# A Nanobody Against a Helix-Turn-Helix Regulator

The target was a helix-turn-helix transcriptional regulator from Herpetosiphonaceae, or possibly one domain of it.

Target sequence: MDTVGQLINDLFQTHRKPDGKEYTHKEIFLATGGAIDPSYLSRLRHDKIPNPGRETLLALCRVFKVPPSYFFPELEHLAEGAPEPTTPQLQFRLALRASRLQPDVQEKLEQLFRALQGEDK

Starting nanobody (VHH) sequence: EVQLVESGGGLVQTGGSLRLSCTASGSISSFAGMGWYRQVPGTQYELVAGILRNGGTFYEDSVKGRFTISRDNAKNTLYLQMNSLKPEDTGMYYCAGHRRGTLPLSWGQGTQVTVSS

Modelled complex:
Amino acid sequence: MDTVGQLINDLFQTHRKPDGKEYTHKEIFLATGGAIDPSYLSRLRHDKIPNPGRETLLALCRVFKVPPSYFFPELEHLAEGAPEPTTPQLQFRLALRASRLQPDVQEKLEQLFRALQGEDK
Amino acid sequence: EVQLVESGGGLVQTGGSLRLSCTASGSISSFAGMGWYRQVPGTQYELVAGILRNGGTFYEDSVKGRFTISRDNAKNTLYLQMNSLKPEDTGMYYCAGHRRGTLPLSWGQGTQVTVSS
Repeated sequence: MDTVGQLINDLFQTHRKPDGKEYTHKEIFLATGGAIDPSYLSRLRHDKIPNPGRETLLALCRVFKVPPSYFFPELEHLAEGAPEPTTPQLQFRLALRASRLQPDVQEKLEQLFRALQGEDK
Repeated sequence: EVQLVESGGGLVQTGGSLRLSCTASGSISSFAGMGWYRQVPGTQYELVAGILRNGGTFYEDSVKGRFTISRDNAKNTLYLQMNSLKPEDTGMYYCAGHRRGTLPLSWGQGTQVTVSS
């Protein structure tokens, strides 16, 4: 099971500056408007904070653009089981309508999505 | 999208002063934080001074007491007052910020600062 520190380290490794370097802790401090002090972020990444606060996790979600569920992977089963009235195809279709893509592009992407879901026998 | 344009660089003698300006095409109050970066030849970009939306400031140790970051929200302008300049301060200076608390920095084109011995 990944720790909170490991989950944060993965964000730094996957969300890099254009020159390929990781963001510094001072840059995260600036980006969060001061919400996460650089020394506190270092302790988080080294698993020195066993129970990070809600506001810290929210600040990380905002700047890295990940959903709150990113930090609670052990709860993925709850998200998958809850929306039985909504199929993956419907969820994808609703996202396409919100995307403002042209209708013919939306139709092509919807067809591709259905093929990837393995509907074809 | 907010564009950032730096100005105020130039050639100065050791001990001299410069004031850098960064004018935004839109409201700078929307940035969670803004800062001045520099690239000294042969080095990585470094954040030398930052200012948060709430007005809090911070500085890289080598510039503390010599540089002052400030902003004027009415003019959508960020400033860097650089005093007691040293040859080590030579580099390209960039205004940058995190709009709406996002990681991709908005960068200007930079302004050259050259401090002669």

The site on the target comprised a helical stretch from K26 to A31, another from R62 to F64, and loop residues including K21, Y23, G33, G34 and K65. Numbering ran sequentially along each chain, without an antibody scheme. All structures and outcomes here were computed predictions, and real binding may differ. Each design was made from and compared with the best so far, called the parent.

## CDR2 and CDR1 beside target L30

With G to I at binder position 50, in CDR2, the parent was predicted to remain the better binder. The glycine had only grazed target L30, and the isoleucine variant could not be placed on the target with confidence. A branched side chain may have lacked room there, though no reliable contacts were available to show it.

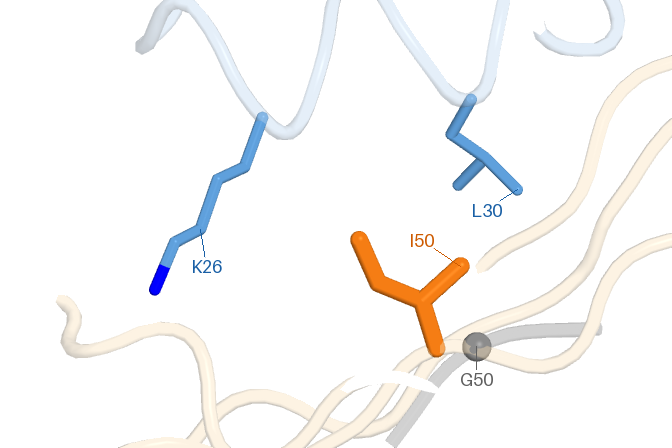
G to I at binder position 50, with the old residue in gray, the new side chain in orange, and target K26 and L30 in blue. In every panel, a dashed line is a polar contact in that particular model; some don't hold up in repeat predictions, and the text doesn't count them.

The variant with G to M at position 33, in CDR1, was predicted to perform far worse than the parent. This binder glycine also lay at the fringe of target L30, and its replacement again left the binding arrangement uncertain. A plausible reading was that the target helix needed to approach more closely than methionine allowed. Both glycines stayed.

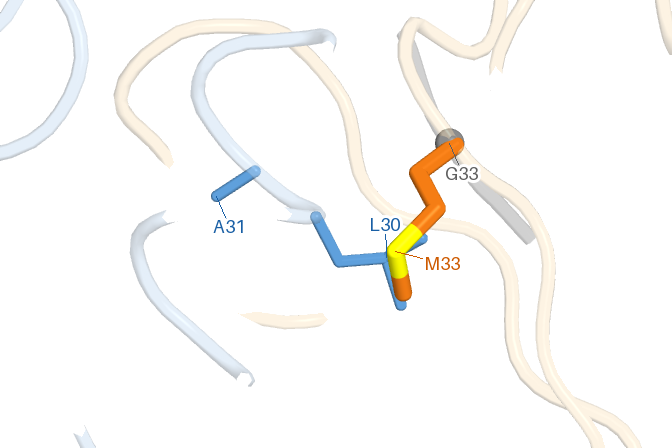
G to M at binder position 33, with the variant laid onto the parent's pose beside target L30 and A31.

## CDR3 and the two target helices

The binder bearing R to L at position 99, in CDR3, outperformed the parent in the prediction. Neither arginine nor leucine made a persistent contact with the target, so the contacts did not explain the gain. An indirect effect on loop shape or charge was possible. L99 was carried forward.

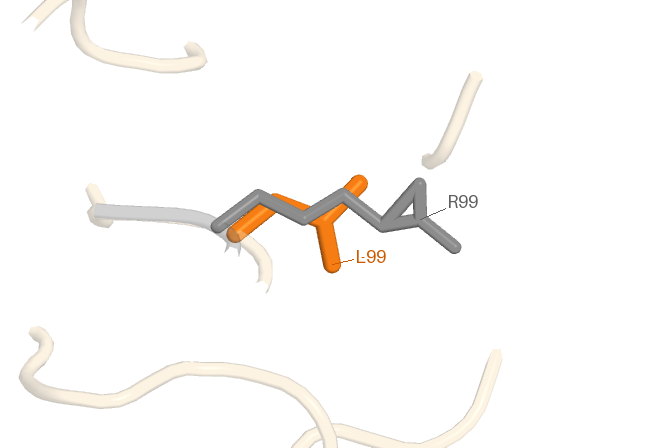
R to L at binder position 99, with no target residue near enough to be drawn.

After H to F at position 98, the binder was expected to bind the target more readily. Histidine had rested against target L30 and A31. Phenylalanine kept those contacts and reached target Y23 and E27 as well, suggesting that the larger, nonpolar ring covered this face of the helix more fully.

Elsewhere in CDR3, the backbone of L103 gained hydrogen bonds to the backbone of target V63 and to target K65, and the backbone of L105 gained one to target Y23. Binder F58 lost its contact with target K26. Better seating of the whole loop may have contributed, and this design became the parent.

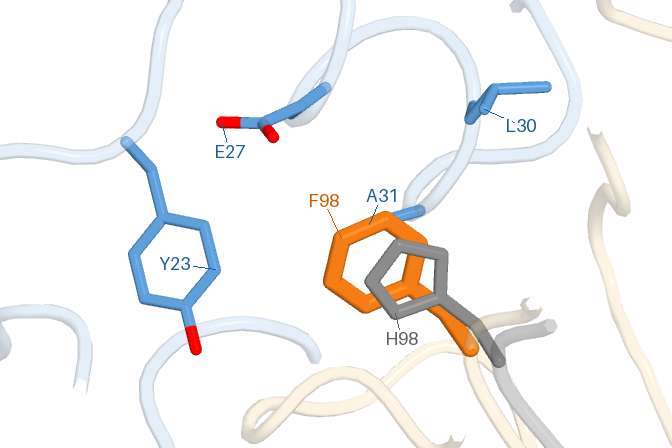
H to F at binder position 98, with target Y23, E27, L30 and A31.

A change of G to W at position 101 left the parent as much the better predicted binder. Glycine had skimmed target A31, R62 and V63, whereas tryptophan pressed against target T32, A59 and R62 and made a backbone hydrogen bond to K65. Binder F58 regained target K26, but F98 lost target Y23, T102 lost target K65, and L103 lost its backbone bond with target V63. The bulky ring seemed to win its contacts at the expense of the rest of CDR3.

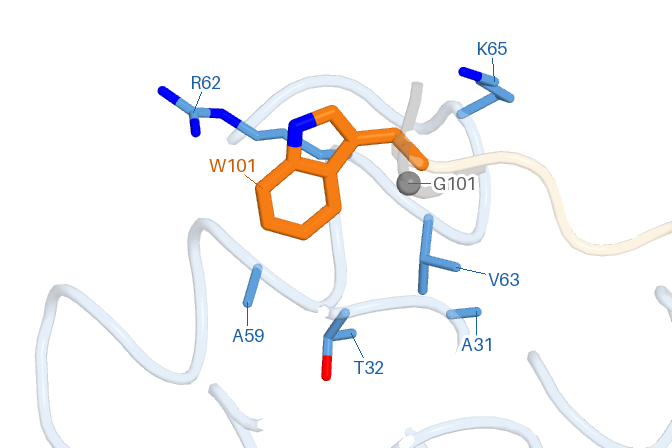
G to W at binder position 101, with target A31, T32, A59, R62, V63 and K65.

Against the target, the variant with L to F at position 103 was computed to perform worse than the parent. Leucine had sat among the hydrophobic side chains of target Y23, V63 and F64. Phenylalanine retained these contacts and the backbone hydrogen bonds and added target I28, while binder F58 picked up target K26. The contacts gave no clear reason for the decline, although a rigid ring may have fitted less comfortably. L103 was retained.

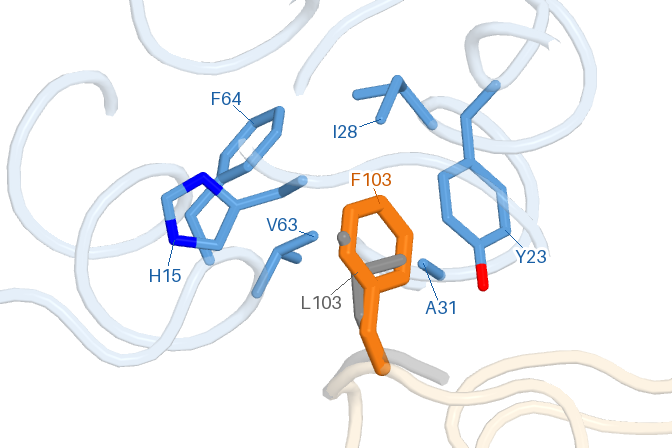
L to F at binder position 103, with target H15, Y23, I28, A31, V63 and F64.

## The target helix and its glycine loop

The binder bearing L to A at position 52, in CDR2, was predicted to outperform the parent. Leucine had covered target F29, L30, G33 and G34, of which alanine kept F29 and G33. Nearby, binder N54 gained a backbone-to-backbone hydrogen bond with target G33 and a hydrogen bond to the backbone of target G34. Glycines leave their main chain accessible, and the smaller side chain probably let CDR2 come close enough to use it.

Farther away, binder Q44 exchanged packing against target K21 for a hydrogen bond, Y37 lost its packing against target E27, and L103 lost its bond to target K65. A52 joined F98 and L99 in the parent.

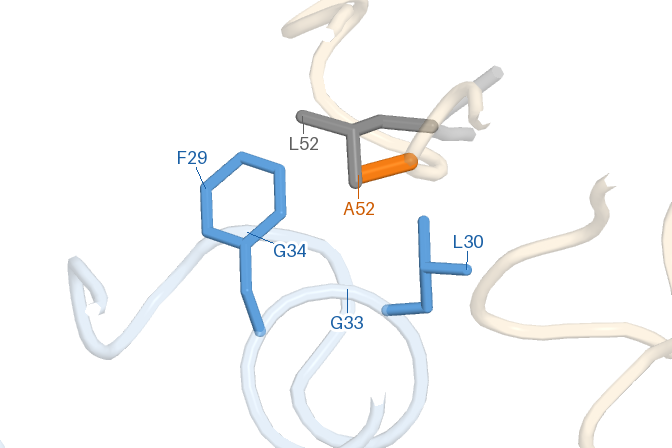
L to A at binder position 52, with target F29, L30, G33 and G34.

Given A to S at position 32, in CDR1, the binder was expected to bind about as before. Alanine had made only glancing contact with target L30, A31 and G33, while serine hydrogen-bonded to the backbone of L30 and A31. That bonding may merely have repaid the cost of taking the hydroxyl out of water. The change was not kept.

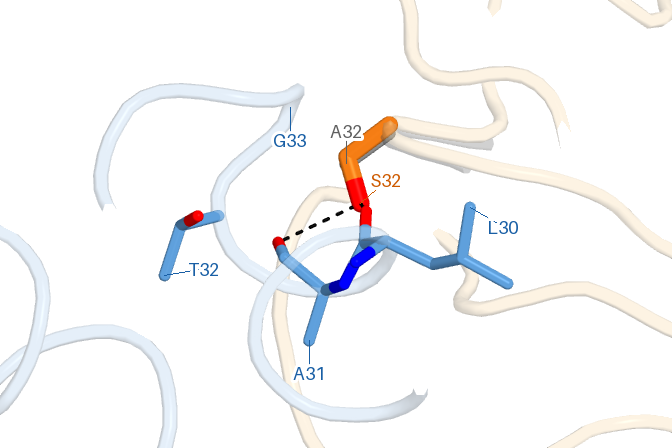
A to S at binder position 32, with target L30, A31, T32 and G33.

With F to E at position 98, the parent was predicted to be by far the better binder. Glutamate still met target L30 and A31 but gave up Y23 and E27. Renewed packing of binder Y37 against target E27, and of Q44 against target K21, did not compensate. Besides removing the ring, the change put a negative charge by nonpolar side chains and near an acidic one, probably an unfavorable setting.

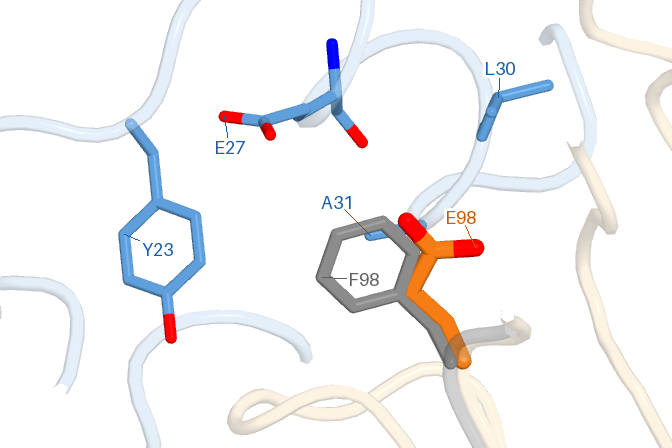
F to E at binder position 98, with target Y23, E27, L30 and A31.

The variant with A to G at position 52 performed worse than the parent in the prediction. Alanine's packing against target F29 and G33 gave way to faint contact with L30, G33 and G34. In the binder framework, Y37 settled against target E27, and L47 against target K26 and L30. Since alanine had also surpassed leucine, a methyl group appeared large enough to reach target F29 yet small enough to avoid crowding the adjoining loop.

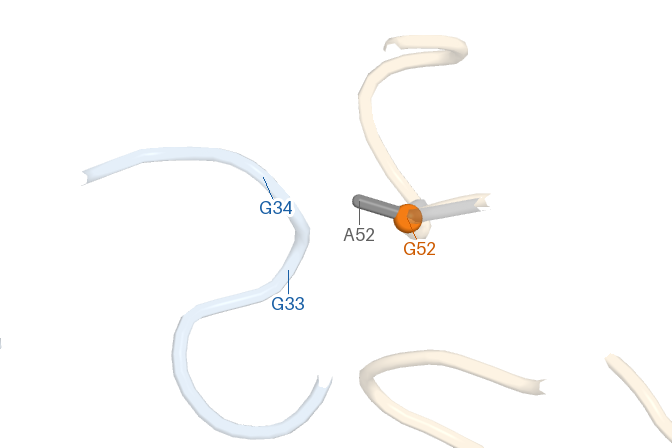
A to G at binder position 52, with the parent laid onto the new pose beside target G33 and G34.

The binder bearing I to F at position 51 was modelled as performing like the parent. Either residue only brushed target L30, and no contacts shifted elsewhere. This side chain seemed to have little part in recognition, and I51 remained.

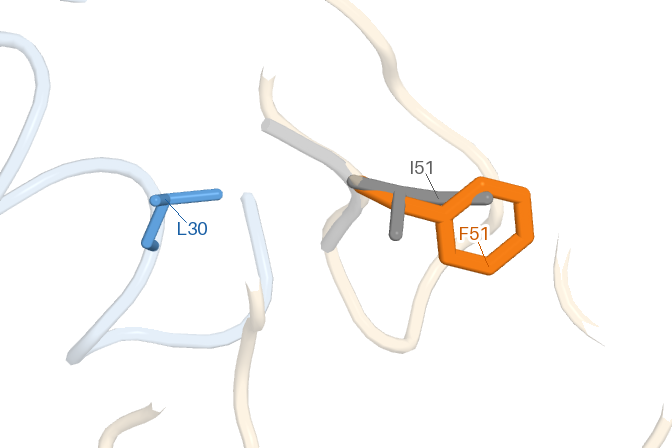
I to F at binder position 51, with target L30.

## The target surface from Y23 to A31

After F to N at position 98, the binder was expected to bind less readily. Asparagine touched target A31 and hydrogen-bonded to its backbone, but relinquished Y23, E27 and L30. Binder F58 also lost target F29 and L30, while L47 gained target L30. The new polar bond apparently could not replace the broad coverage of the ring.

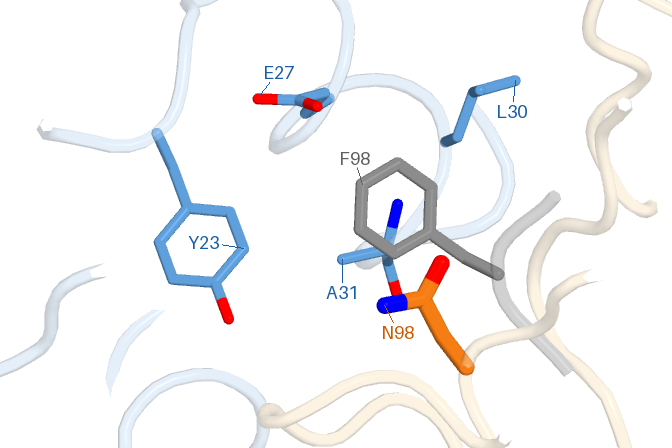
F to N at binder position 98, with target Y23, E27, L30 and A31.

A change of F to L at position 98 left the parent far ahead in predicted binding. Where phenylalanine had spanned target Y23, E27, L30 and A31, leucine yielded no dependable placement of the binder. Contacts could therefore not explain the result, but hydrophobicity alone seemed insufficient here.

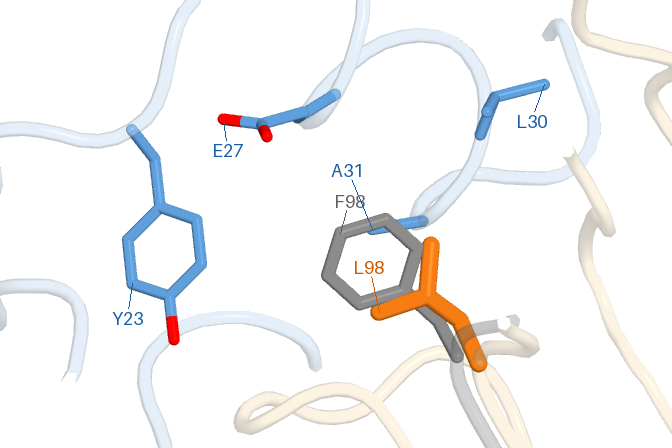
F to L at binder position 98, with target Y23, E27, L30 and A31.

Against the target, the variant with F to Y at position 98 was predicted to perform worse than the parent. Tyrosine met the same target residues as phenylalanine, and binder L103 recovered its backbone hydrogen bond to target K65. The contacts left the loss unexplained. The added hydroxyl may have been crowded, or partly buried without a partner.

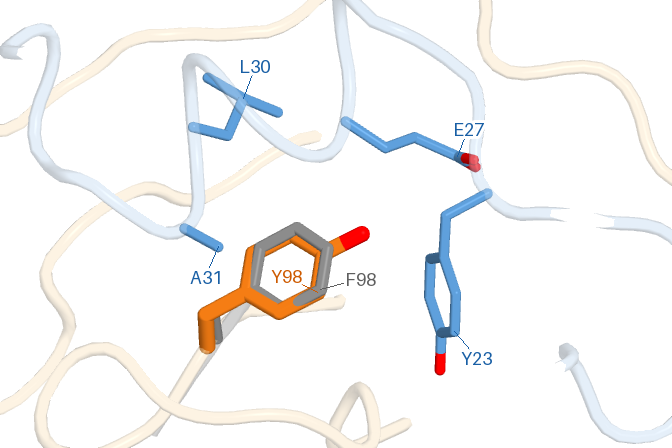
F to Y at binder position 98, with target Y23, E27, L30 and A31.

The binder bearing F to M at position 98 was computed to underperform the parent by a wide margin. Methionine held target E27 and A31 but lost Y23 and L30. Binder Y37 regained its packing against target E27, and L103 its bond to target K65. A flexible chain was apparently a poor substitute for a flat ring, and F98 stayed.

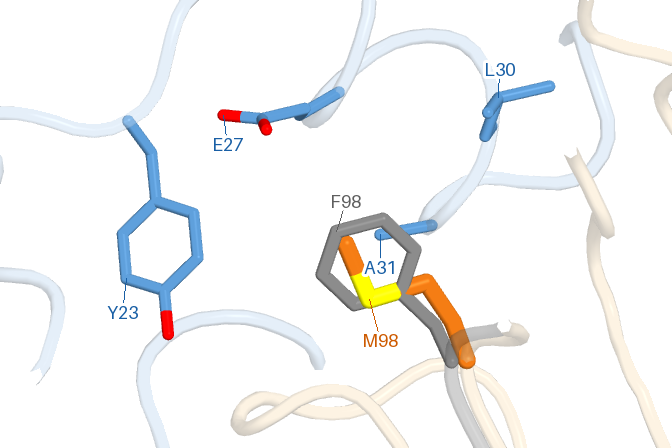
F to M at binder position 98, with target Y23, E27, L30 and A31.

Given G to T at position 50, the binder was expected to bind far less readily. Threonine lay directly against target L30, which glycine had scarcely reached. Binder F58 lost that same leucine and gained target P38, while the backbone of binder L105 bonded to target Y23. Together with the isoleucine result, this suggested that the space left by glycine helped accommodate target L30. Size alone did not explain why the smaller threonine suffered the larger setback, and the two designs had different parents.

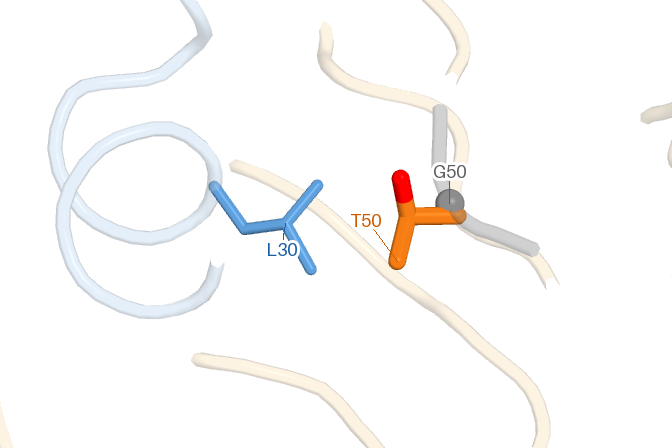
G to T at binder position 50, with target L30.

## The interface as a whole

The best design combined L to A at position 52, H to F at position 98 and R to L at position 99. It was predicted to bind far better than the starting nanobody, and its interface was modelled with confidence.

Final sequence: EVQLVESGGGLVQTGGSLRLSCTASGSISSFAGMGWYRQVPGTQYELVAGIARNGGTFYEDSVKGRFTISRDNAKNTLYLQMNSLKPEDTGMYYCAGFLRGTLPLSWGQGTQVTVSS

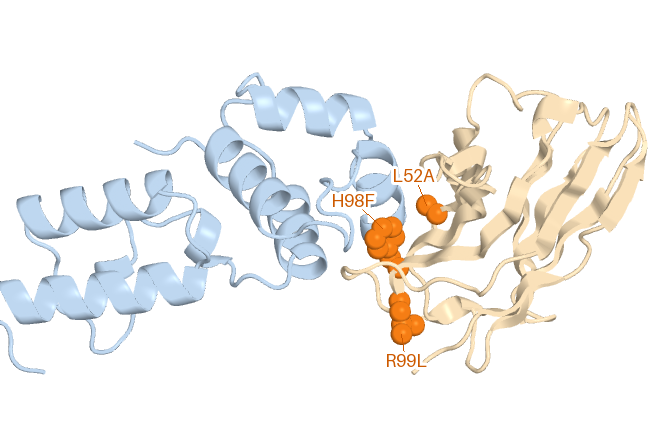
The final complex, with the target in pale blue, the binder in pale orange, and side chains that differ from the start as orange spheres.

The predictions favored a binder with F98 lying across target Y23, E27, L30 and A31, and with L103 against target Y23, V63 and F64, its backbone bonded to that of V63. In CDR2 they favored a small A52, accompanied by N54 bonding to the target's glycine loop and F58 covering target K26, F29 and L30. Binder Y37 and Q44 supplied hydrogen bonds to target E27 and K21, respectively, while T102 and L105 rested against target K65 and Y23. Leucine was preferred to arginine at binder position 99 without any steady contact.

They also favored glycine at binder positions 33, 50 and 101, the first of which ended up in a backbone hydrogen bond with target L30. The changes to avoid, on this evidence, were added bulk at those glycines, leucine or glycine at 52, phenylalanine at 103, and every tested alternative to the plain aromatic ring at 98.